Designing a nanobody against an AlpA family phage regulatory protein

The target is an AlpA family phage regulatory protein, or possibly one domain of it: MHFSRYPFPPSSIPKPEIKPMRELRDDSLVDLKFMMEDSGMGKTFIYSEIKKGRLPVPHKIGSASRWVYADYQNWKRSHFSPLQNAS

The starting nanobody, numbered sequentially along its chain: QVQLQESGGGLVQPGGSLRLSCAASGSTVSGNGVGWYRQAPGKQREPVAISFAGGLALYAEPVKGRFTISRDNAQNKVYLQMNSLKPEDTAVYYCWLNSRETGDESWGQGTQVTVSS

Modelled complex:
Amino acid sequence: MHFSRYPFPPSSIPKPEIKPMRELRDDSLVDLKFMMEDSGMGKTFIYSEIKKGRLPVPHKIGSASRWVYADYQNWKRSHFSPLQNAS
Amino acid sequence: QVQLQESGGGLVQPGGSLRLSCAASGSTVSGNGVGWYRQAPGKQREPVAISFAGGLALYAEPVKGRFTISRDNAQNKVYLQMNSLKPEDTAVYYCWLNSRETGDESWGQGTQVTVSS
């Protein structure tokens, strides 16, 4: 639904760009592919971290799953902290 | 099948240094999450250092400024440089790898580090 709402200029409508980590803002959205590439963790591992409550559930934008960049960054740092949202 | 083999442990005096090595086979170090954990007698295994594929490295608070994790992609190895060692660093140190492709975690067999005067 989101793409059908865009104006249709030439067929070269750019996809939303996932910037390198140094260019991202705290409120930027990232997808699973970005997190896998940046962390080096596999899809199964990342979703197990959601199940354990260490990584927040994704925001749904249509059928797409997105995470807030700050939440992803906090997740990486949580490897040395007690489980977040445990229980 | 991923296999990890640690080496470089031993007995060292307080204030000394050791470098642990982890040789990986069956997968590359490049592109995967890697790290070091440790387990002291009677304690739970705890993370020491994590190296994310994108270059960020994190350290447990007791080792910050003393330990450095690094990678050697050409030799497919992970290192832990341990400086200013303290008796409380005494533990079995385990290499850890998460496969980006499968999400599977792999562990080495461990190497003993003993810091004693």
């Amino acid at each position: 639904m989101h793409f059908s709402r865009y104006p249709f200029p030439p067929s070269s409508i750019p996809k939303p760009e996932i910037k390198p980590m140094r260019e991202l803002r705290d409120d930027s959205l990232v997808d699973l592919k970005f997190m896998m590439e940046d962390s080096g963790m596999g899809k199964t591992f990342i979703y197990s971290e959601i199940k354990k409550g260490r990584l927040p559930v994704p925001h749904k934008i249509g059928s797409a799953s997105r995470w807030v960049y700050a939440d992803y960054q906090n997740w990486k740092r949580s490897h040395f902290s007690p489980l977040q949202n445990a229980s | 099948q991923v296999q990890l083999q640690e080496s470089g442990g031993g007995l060292v005096q307080p204030g000394g240094s050791l470098r642990l090595s982890c040789a990986a086979s069956g997968s590359t170090v490049s592109g995967n999450g890697v790290g070091w954990y440790r387990q002291a007698p009677g304690k739970q295994r705890e993370p020491v250092a994590i190296s994310f594929a994108g270059g960020l490295a994190l350290y447990a608070e007791p080792v910050k400024g003393r330990f450095t994790i690094s990678r050697d992609n050409a030799q497919n190895k992970v290192y832990l440089q341990m400086n200013s060692l303290k008796p409380e660093d005494t533990a079995v140190y385990y290499c850890w790898l998460n496969s980006r492709e499968t999400g599977d975690e792999s562990w080495g067999q461990g190497t003993q580090v003993t810091v004693s005067s």

All structures and binding outcomes here are computed predictions, not measurements.

The first candidate mutates the binder from W to Y at position 96, in CDR3, where the tryptophan packs against target M41 and F45. The mutation is predicted to be helpful, and this candidate becomes the template. Y96 only grazes those residues, so added contact does not explain the gain. A smaller aromatic ring may simply fit more comfortably.

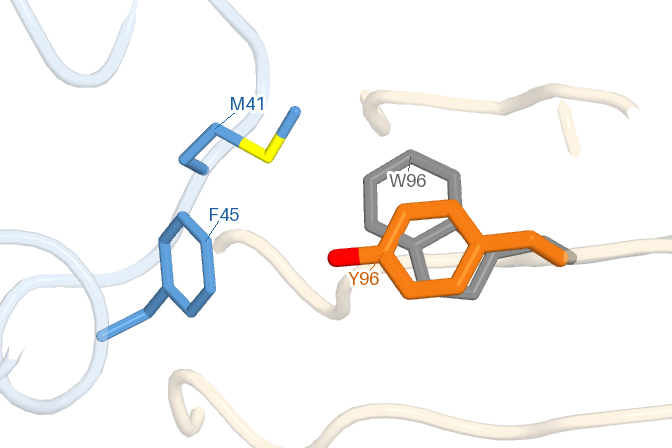
W to Y at position 96 beside target M41 and F45, with the old side chain gray, the new one orange and target residues blue. Only one of the repeated predictions is pictured each time, with dashes for its possible hydrogen bonds; the discussion ignores those that don't recur across predictions.

Next come G to I at position 31, L to V at position 58 and R to Y at position 100. Binder G31 brushes target G40, L58 rests on target R77 and F80, and R100 lies against target M36, E37 and G40. The calculation disfavors the set. The new residues keep those contacts, and Y100 adds target M41, but binder A53 and S99 lose backbone hydrogen bonds to target D38 and G42. Those losses may outweigh the extra packing.

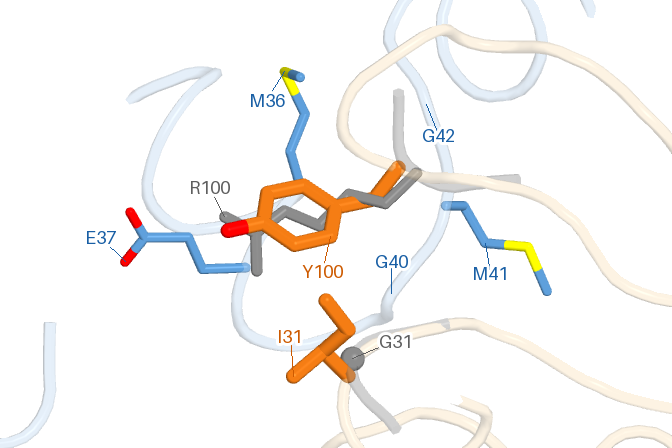
R to Y at position 100 and G to I at position 31, with target M36, E37 and G40 to G42.

Another candidate combines G to T at position 33 with F to E at position 52. The glycine forms a backbone hydrogen bond with target G40, and the phenylalanine packs against target S39, M41 and K76. The pair underperforms badly in silico, giving no reliable binding pose. Burying a charge where a ring lay could be costly, as could crowding at position 33.

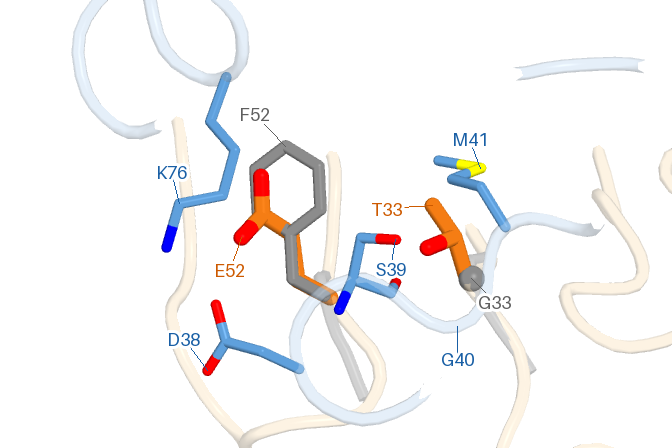
F to E at position 52 and G to T at position 33, overlaid on the template's pose near target S39, G40, M41 and K76.

Now take N to Q at position 32 with N to V at position 98. Binder N32 hardly reaches target G40, whereas N98 packs against target M41 and F45 and hydrogen-bonds to the target's backbone at G42. The combination is predicted to be very harmful, and the complex cannot be modelled with confidence. Valine's side chain cannot make that bond, a plausible cause, though Q32 may contribute.

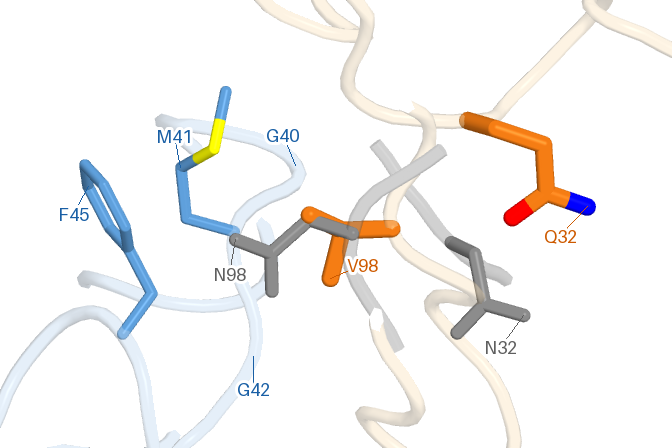
N to V at position 98 and N to Q at position 32, with target G40 to G42 and F45.

The following candidate carries G to S at position 33, A to T at position 57 and S to T at position 99. Binder G33 and S99 make backbone hydrogen bonds with target G40 and G42 respectively, while A57 has no stable contact. Together the mutations are predicted to be harmless but bring no clear gain, so the template stays. S33 keeps its bond and adds packing on target G40 and M41, while T99 loses its bond. The effects may cancel.

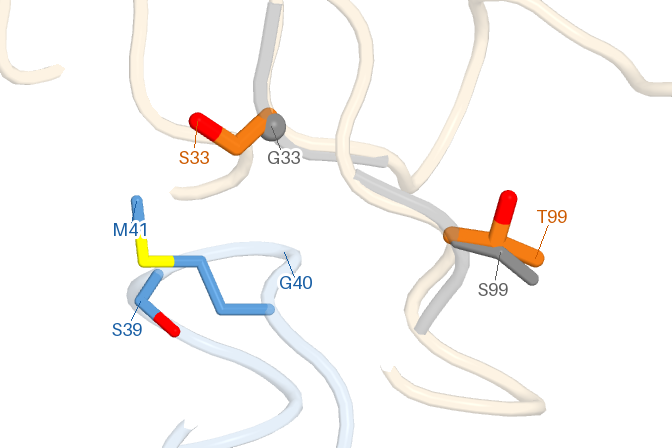
G to S at position 33 and S to T at position 99, with target S39, G40 and M41.

Consider N to L at position 98 alone, replacing the asparagine that touches target M41 and F45 and bonds to G42. This is strongly disfavored by the calculation, which finds no dependable pose. Leucine is about the same size but has no amide, suggesting that hydrophobic packing cannot replace the hydrogen bond.

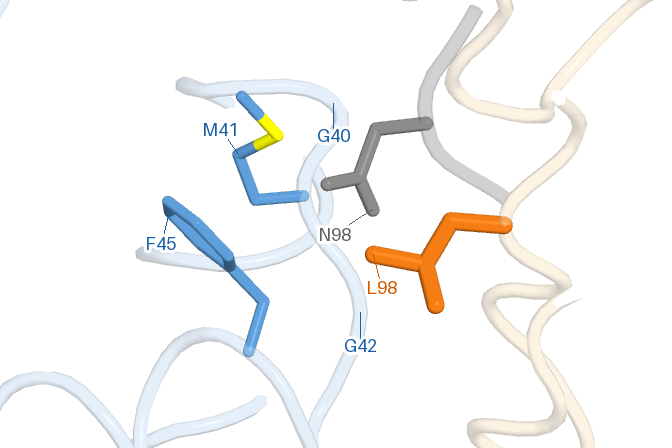
N to L at position 98, with target G40 to G42 and F45.

The next candidate makes I to T at position 50, F to L at position 52 and R to W at position 100. In the template, I50 contacts target H79 and F80, F52 contacts target S39, M41 and K76, and R100 contacts target M36, E37 and G40. It underperforms in silico. The binder shifts, bringing T50 against target M41 and F45. CDR2 gains backbone hydrogen bonds to target S81 and L83 but loses those to D38, and framework P47 leaves target F80. The smaller CDR2 side chains may no longer hold the original alignment.

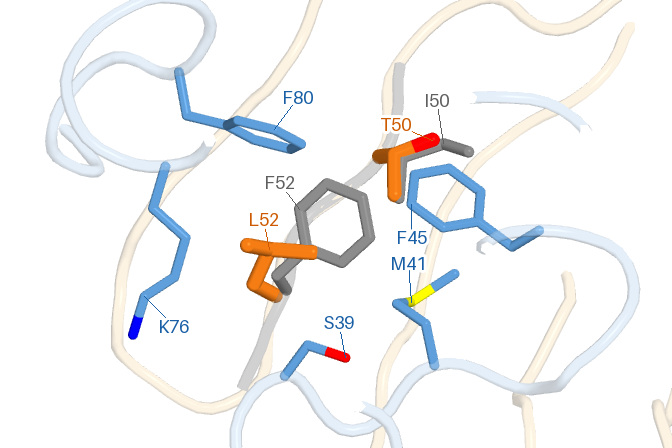
F to L at position 52 and I to T at position 50, with the template overlaid on the new pose near target S39, M41, F45, K76 and F80.

Another set is G to L at position 31, F to T at position 52 and L to W at position 58. The old residues respectively graze target G40, cover target S39, M41 and K76, and lean on target R77 and F80. These mutations are predicted to be harmful. The binder docks differently, with T52 retaining only target S39 and W58 meeting target M41, F45, H79 and F80. Moving bulk from position 52 to 58 probably spoils the original fit.

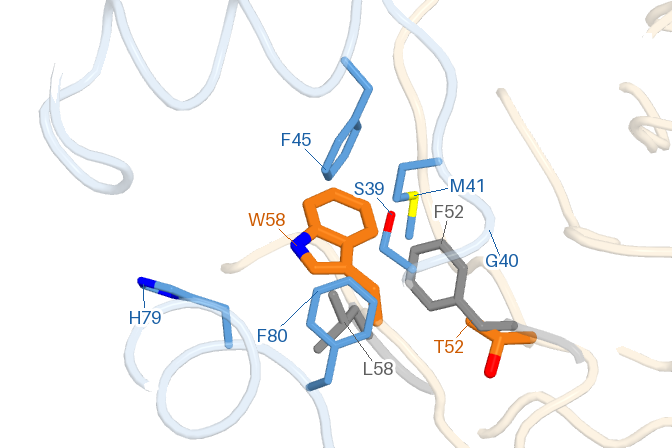
L to W at position 58 and F to T at position 52, with the template overlaid on the new pose near target S39, M41, F45, H79 and F80.

Then come N to S at position 32, A to P at position 53 and S to K at position 99. Binder N32 skims target G40, A53 makes backbone hydrogen bonds with target D38 and S39, and S99 makes one with target G42. The calculation disfavors this candidate. P53 packs against target D38 to G40 but, lacking a backbone NH, cannot donate a hydrogen bond. K99 also loses its bond, so both sites may contribute.

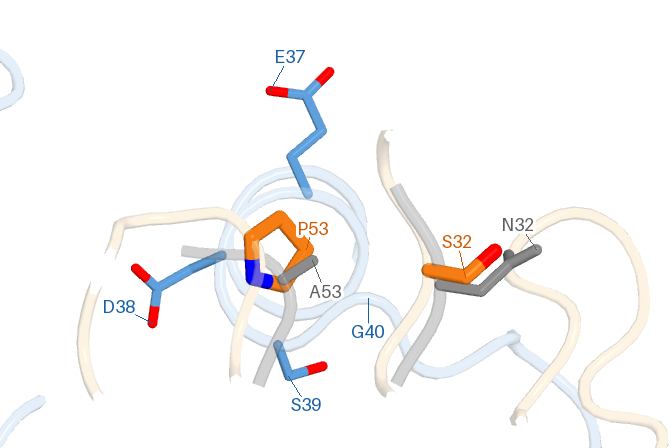
A to P at position 53 and N to S at position 32, with target E37 to G40.

With Y to M at position 96, a flexible chain replaces the ring that lightly touches target M41 and F45. In silico, this candidate falls far short of the template and has no trustworthy pose. Such light contacts do not explain the loss. An aromatic ring may be needed to support the shape of CDR3.

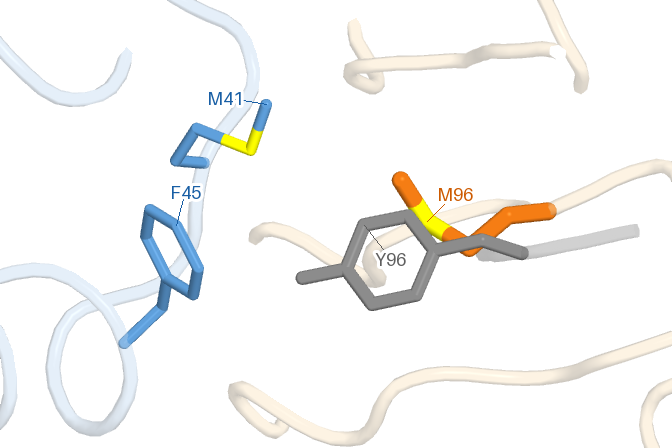
Y to M at position 96, with target M41 and F45.

Further along CDR3, E to L at position 105 replaces a glutamate that packs against target F45. The mutation is predicted to be severely harmful, leaving the binding pose uncertain. Leucine would seem a natural partner for phenylalanine, so the contact offers no explanation. Perhaps the glutamate's charge or polarity helps organize the loop.

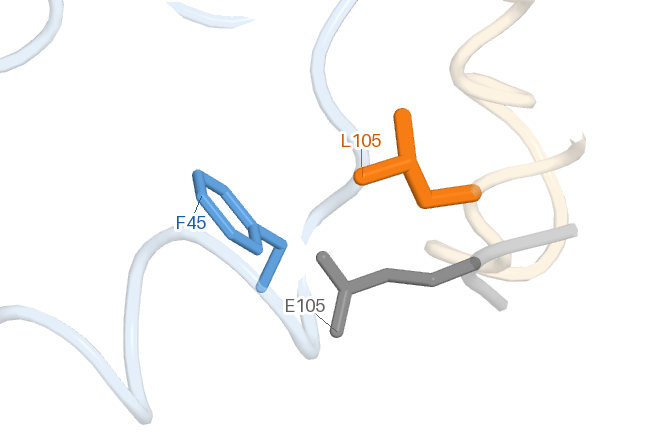
E to L at position 105, with target F45.

A related candidate pairs N to M at position 98 with E to L at position 105. Both original residues touch target F45, and N98 also contacts target M41 and bonds to G42. The pair is heavily disfavored by the calculation, again without a credible pose. L105 alone has the same effect, so we learn only that M98 does not rescue it.

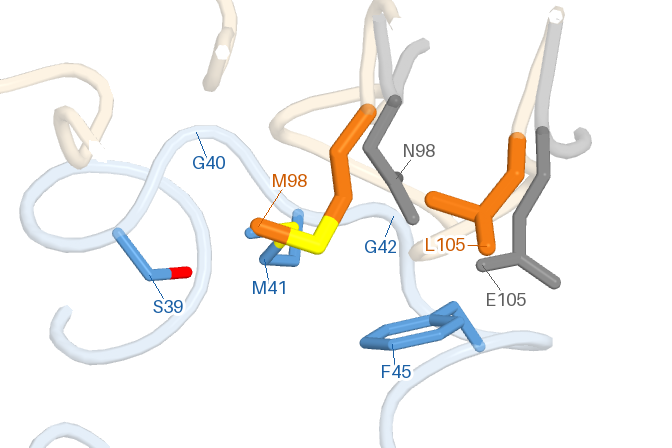
N to M at position 98 and E to L at position 105, overlaid on the template's pose near target M41, G42 and F45.

Now combine G to H at position 54 with R to V at position 100. The glycine makes a backbone hydrogen bond with target D38, and the arginine stretches across target M36, E37 and G40. This candidate greatly underperforms in silico, and no pose is convincing. Histidine may strain the CDR2 turn, while valine lacks arginine's reach and its positive charge near target E37.

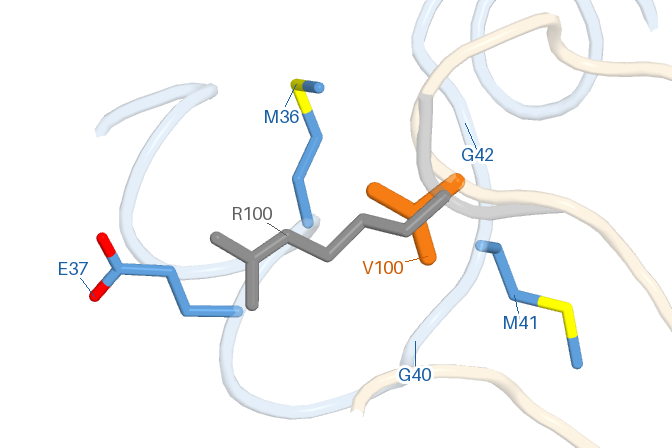
R to V at position 100, overlaid on the template's pose near target M36, E37 and G40 to G42.

The next mutations are G to A at position 33, whose backbone bonds to target G40, and L to G at position 56, whose side chain touches target K76. The calculation favors the pair, and it becomes the template. A33 keeps the bond and adds packing on target G40 and M41. G56 has no lasting contact, binder F52 leaves target M41, and binder A53 loses its bond to target D38. The methyl group may fill a small gap, or glycine may relax CDR2. Neither mutation is tested alone.

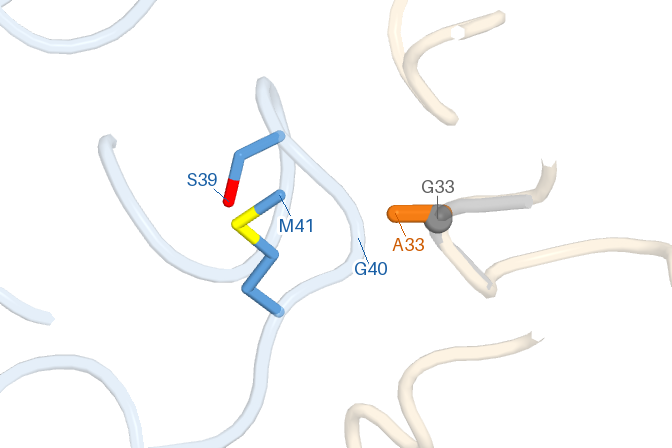
G to A at position 33, with target S39, G40 and M41.

Another candidate introduces S to I at position 30, A to I at position 57 and E to R at position 101, none of which has a persistent target contact. It outperforms the template in silico and takes its place. The new side chains make no stable contacts either, but binder A53 regains its backbone bond to target D38. The benefit is presumably indirect, perhaps through loop shape or overall charge.

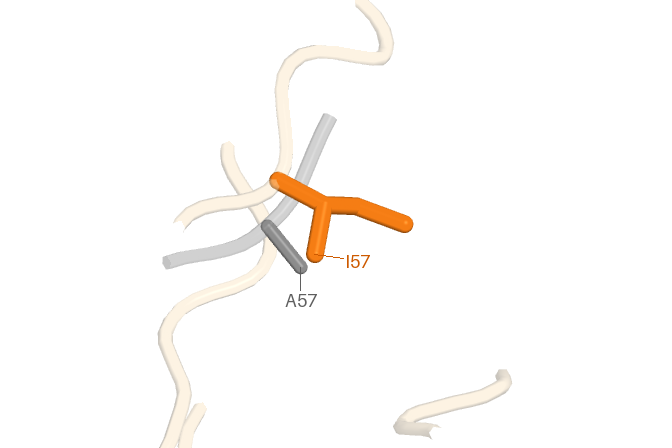
A to I at position 57, with no target residue close enough to draw.

On this template, N to P at position 98 replaces the asparagine that contacts target M41 and F45 and bonds to G42. The change is predicted to be very harmful. P98 retains only target M41, and binder S99 and T102 lose their hydrogen bonds to target G42 and T44. Proline removes the side-chain amide and probably distorts the neighboring backbone too.

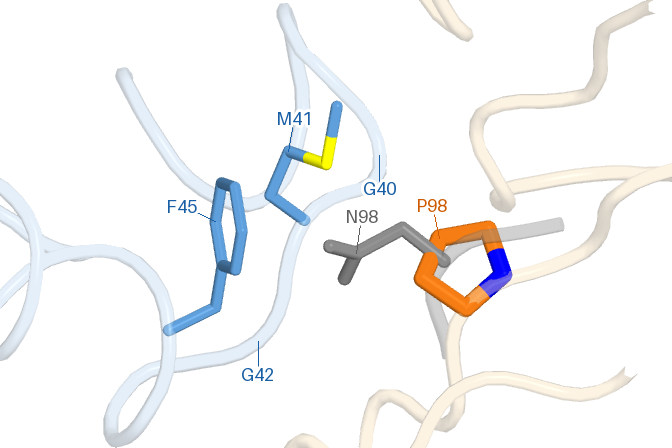
N to P at position 98, with target G40 to G42 and F45.

Next are A to G at position 33, F to Y at position 52 and G to Q at position 103. Binder A33 sits against target G40 and M41, F52 against target S39, M41 and K76, and G103 lightly against target G42, T44 and F45. The calculation strongly disfavors the trio and cannot place the binder reliably. Earlier templates dock with G33, so suspicion falls more on the added hydroxyl at position 52 or the bulk at 103.

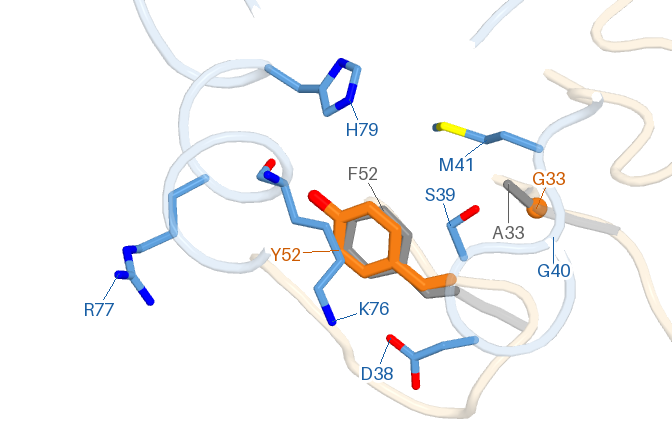
F to Y at position 52 and A to G at position 33, overlaid on the template's pose near target S39, G40, M41 and K76.

A further candidate has Y to W at position 96 and S to T at position 99. The tyrosine grazes target M41 and F45, and the serine's backbone bonds to target G42. It underperforms by a wide margin in silico. W96 only brushes target M41, and T99 again loses the bond. Both changes may contribute, although T99 appeared earlier in a set with no net cost.

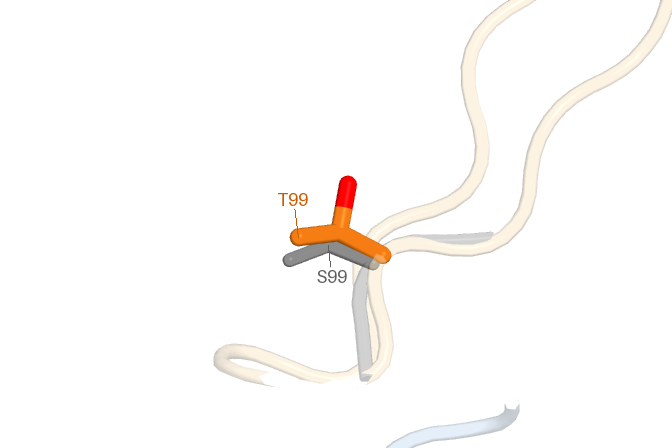
S to T at position 99, with no target residue close enough to draw.

Now take N to S at position 32, A to Q at position 53 and G to Y at position 54. Binder N32 just reaches target G40, while the backbones of A53 and G54 bond to target D38, and A53 also to S39. These mutations are predicted to be highly harmful. Yet the bonds survive, Q53 and Y54 add packing on target E37, and binder G55 gains bonds to target D38 and K76, though binder L58 leaves K76. The contacts do not explain so large a loss, which might reflect strain in the turn.

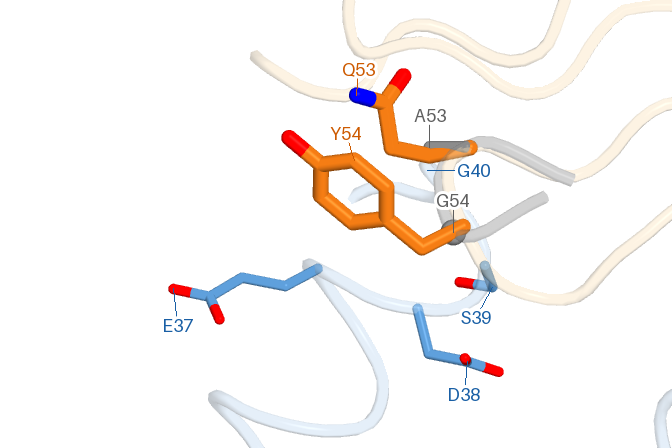
A to Q at position 53 and G to Y at position 54, with target E37 to G40.

The best design carries I30, A33, G56, I57, Y96 and R101. It far outperforms the starting nanobody in silico, and its interface is modelled with confidence.

Its sequence is: QVQLQESGGGLVQPGGSLRLSCAASGSTVIGNAVGWYRQAPGKQREPVAISFAGGGILYAEPVKGRFTISRDNAQNKVYLQMNSLKPEDTAVYYCYLNSRRTGDESWGQGTQVTVSS

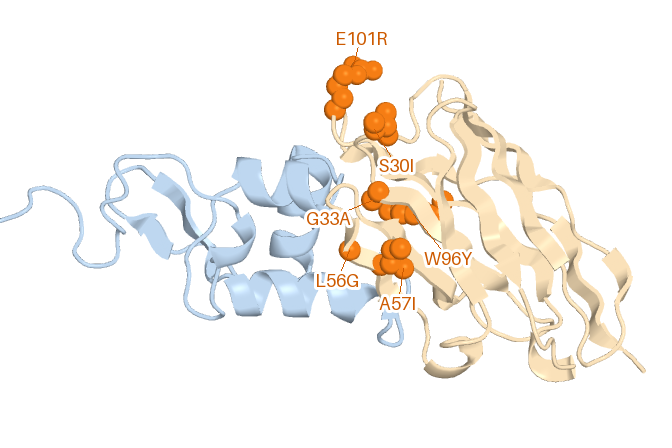
The final complex, with the target pale blue, the binder pale orange and side chains that differ from the start shown as orange spheres.

The predictions favor a binder that follows the target's backbone from D38 to G42. Binder A53 and G54 bond to target D38, A53 also to S39, A33 to G40, and N98 and S99 to G42, while binder T102 bonds to target T44. Small residues appear to suit positions 33, 53 and 54. Position 98 calls for asparagine, which combines a hydrogen bond with packing on target M41 and F45.

Around this core, the predictions favor tyrosine at binder position 96 and glutamate at 105, both near target F45. They also support keeping F52 against target S39, M41 and K76, the long, positive R100 across target M36 and E37, and the nonpolar P47, I50, L58 and A60 around target F80, although these positions are never mutated in isolation. The changes to avoid are nonpolar replacements at 98, leucine at 105, loss of the ring at 96 and, more tentatively, proline or bulk in the CDR2 turn. Extra contacts alone are a poor guide to predicted binding, especially when they cost backbone hydrogen bonds.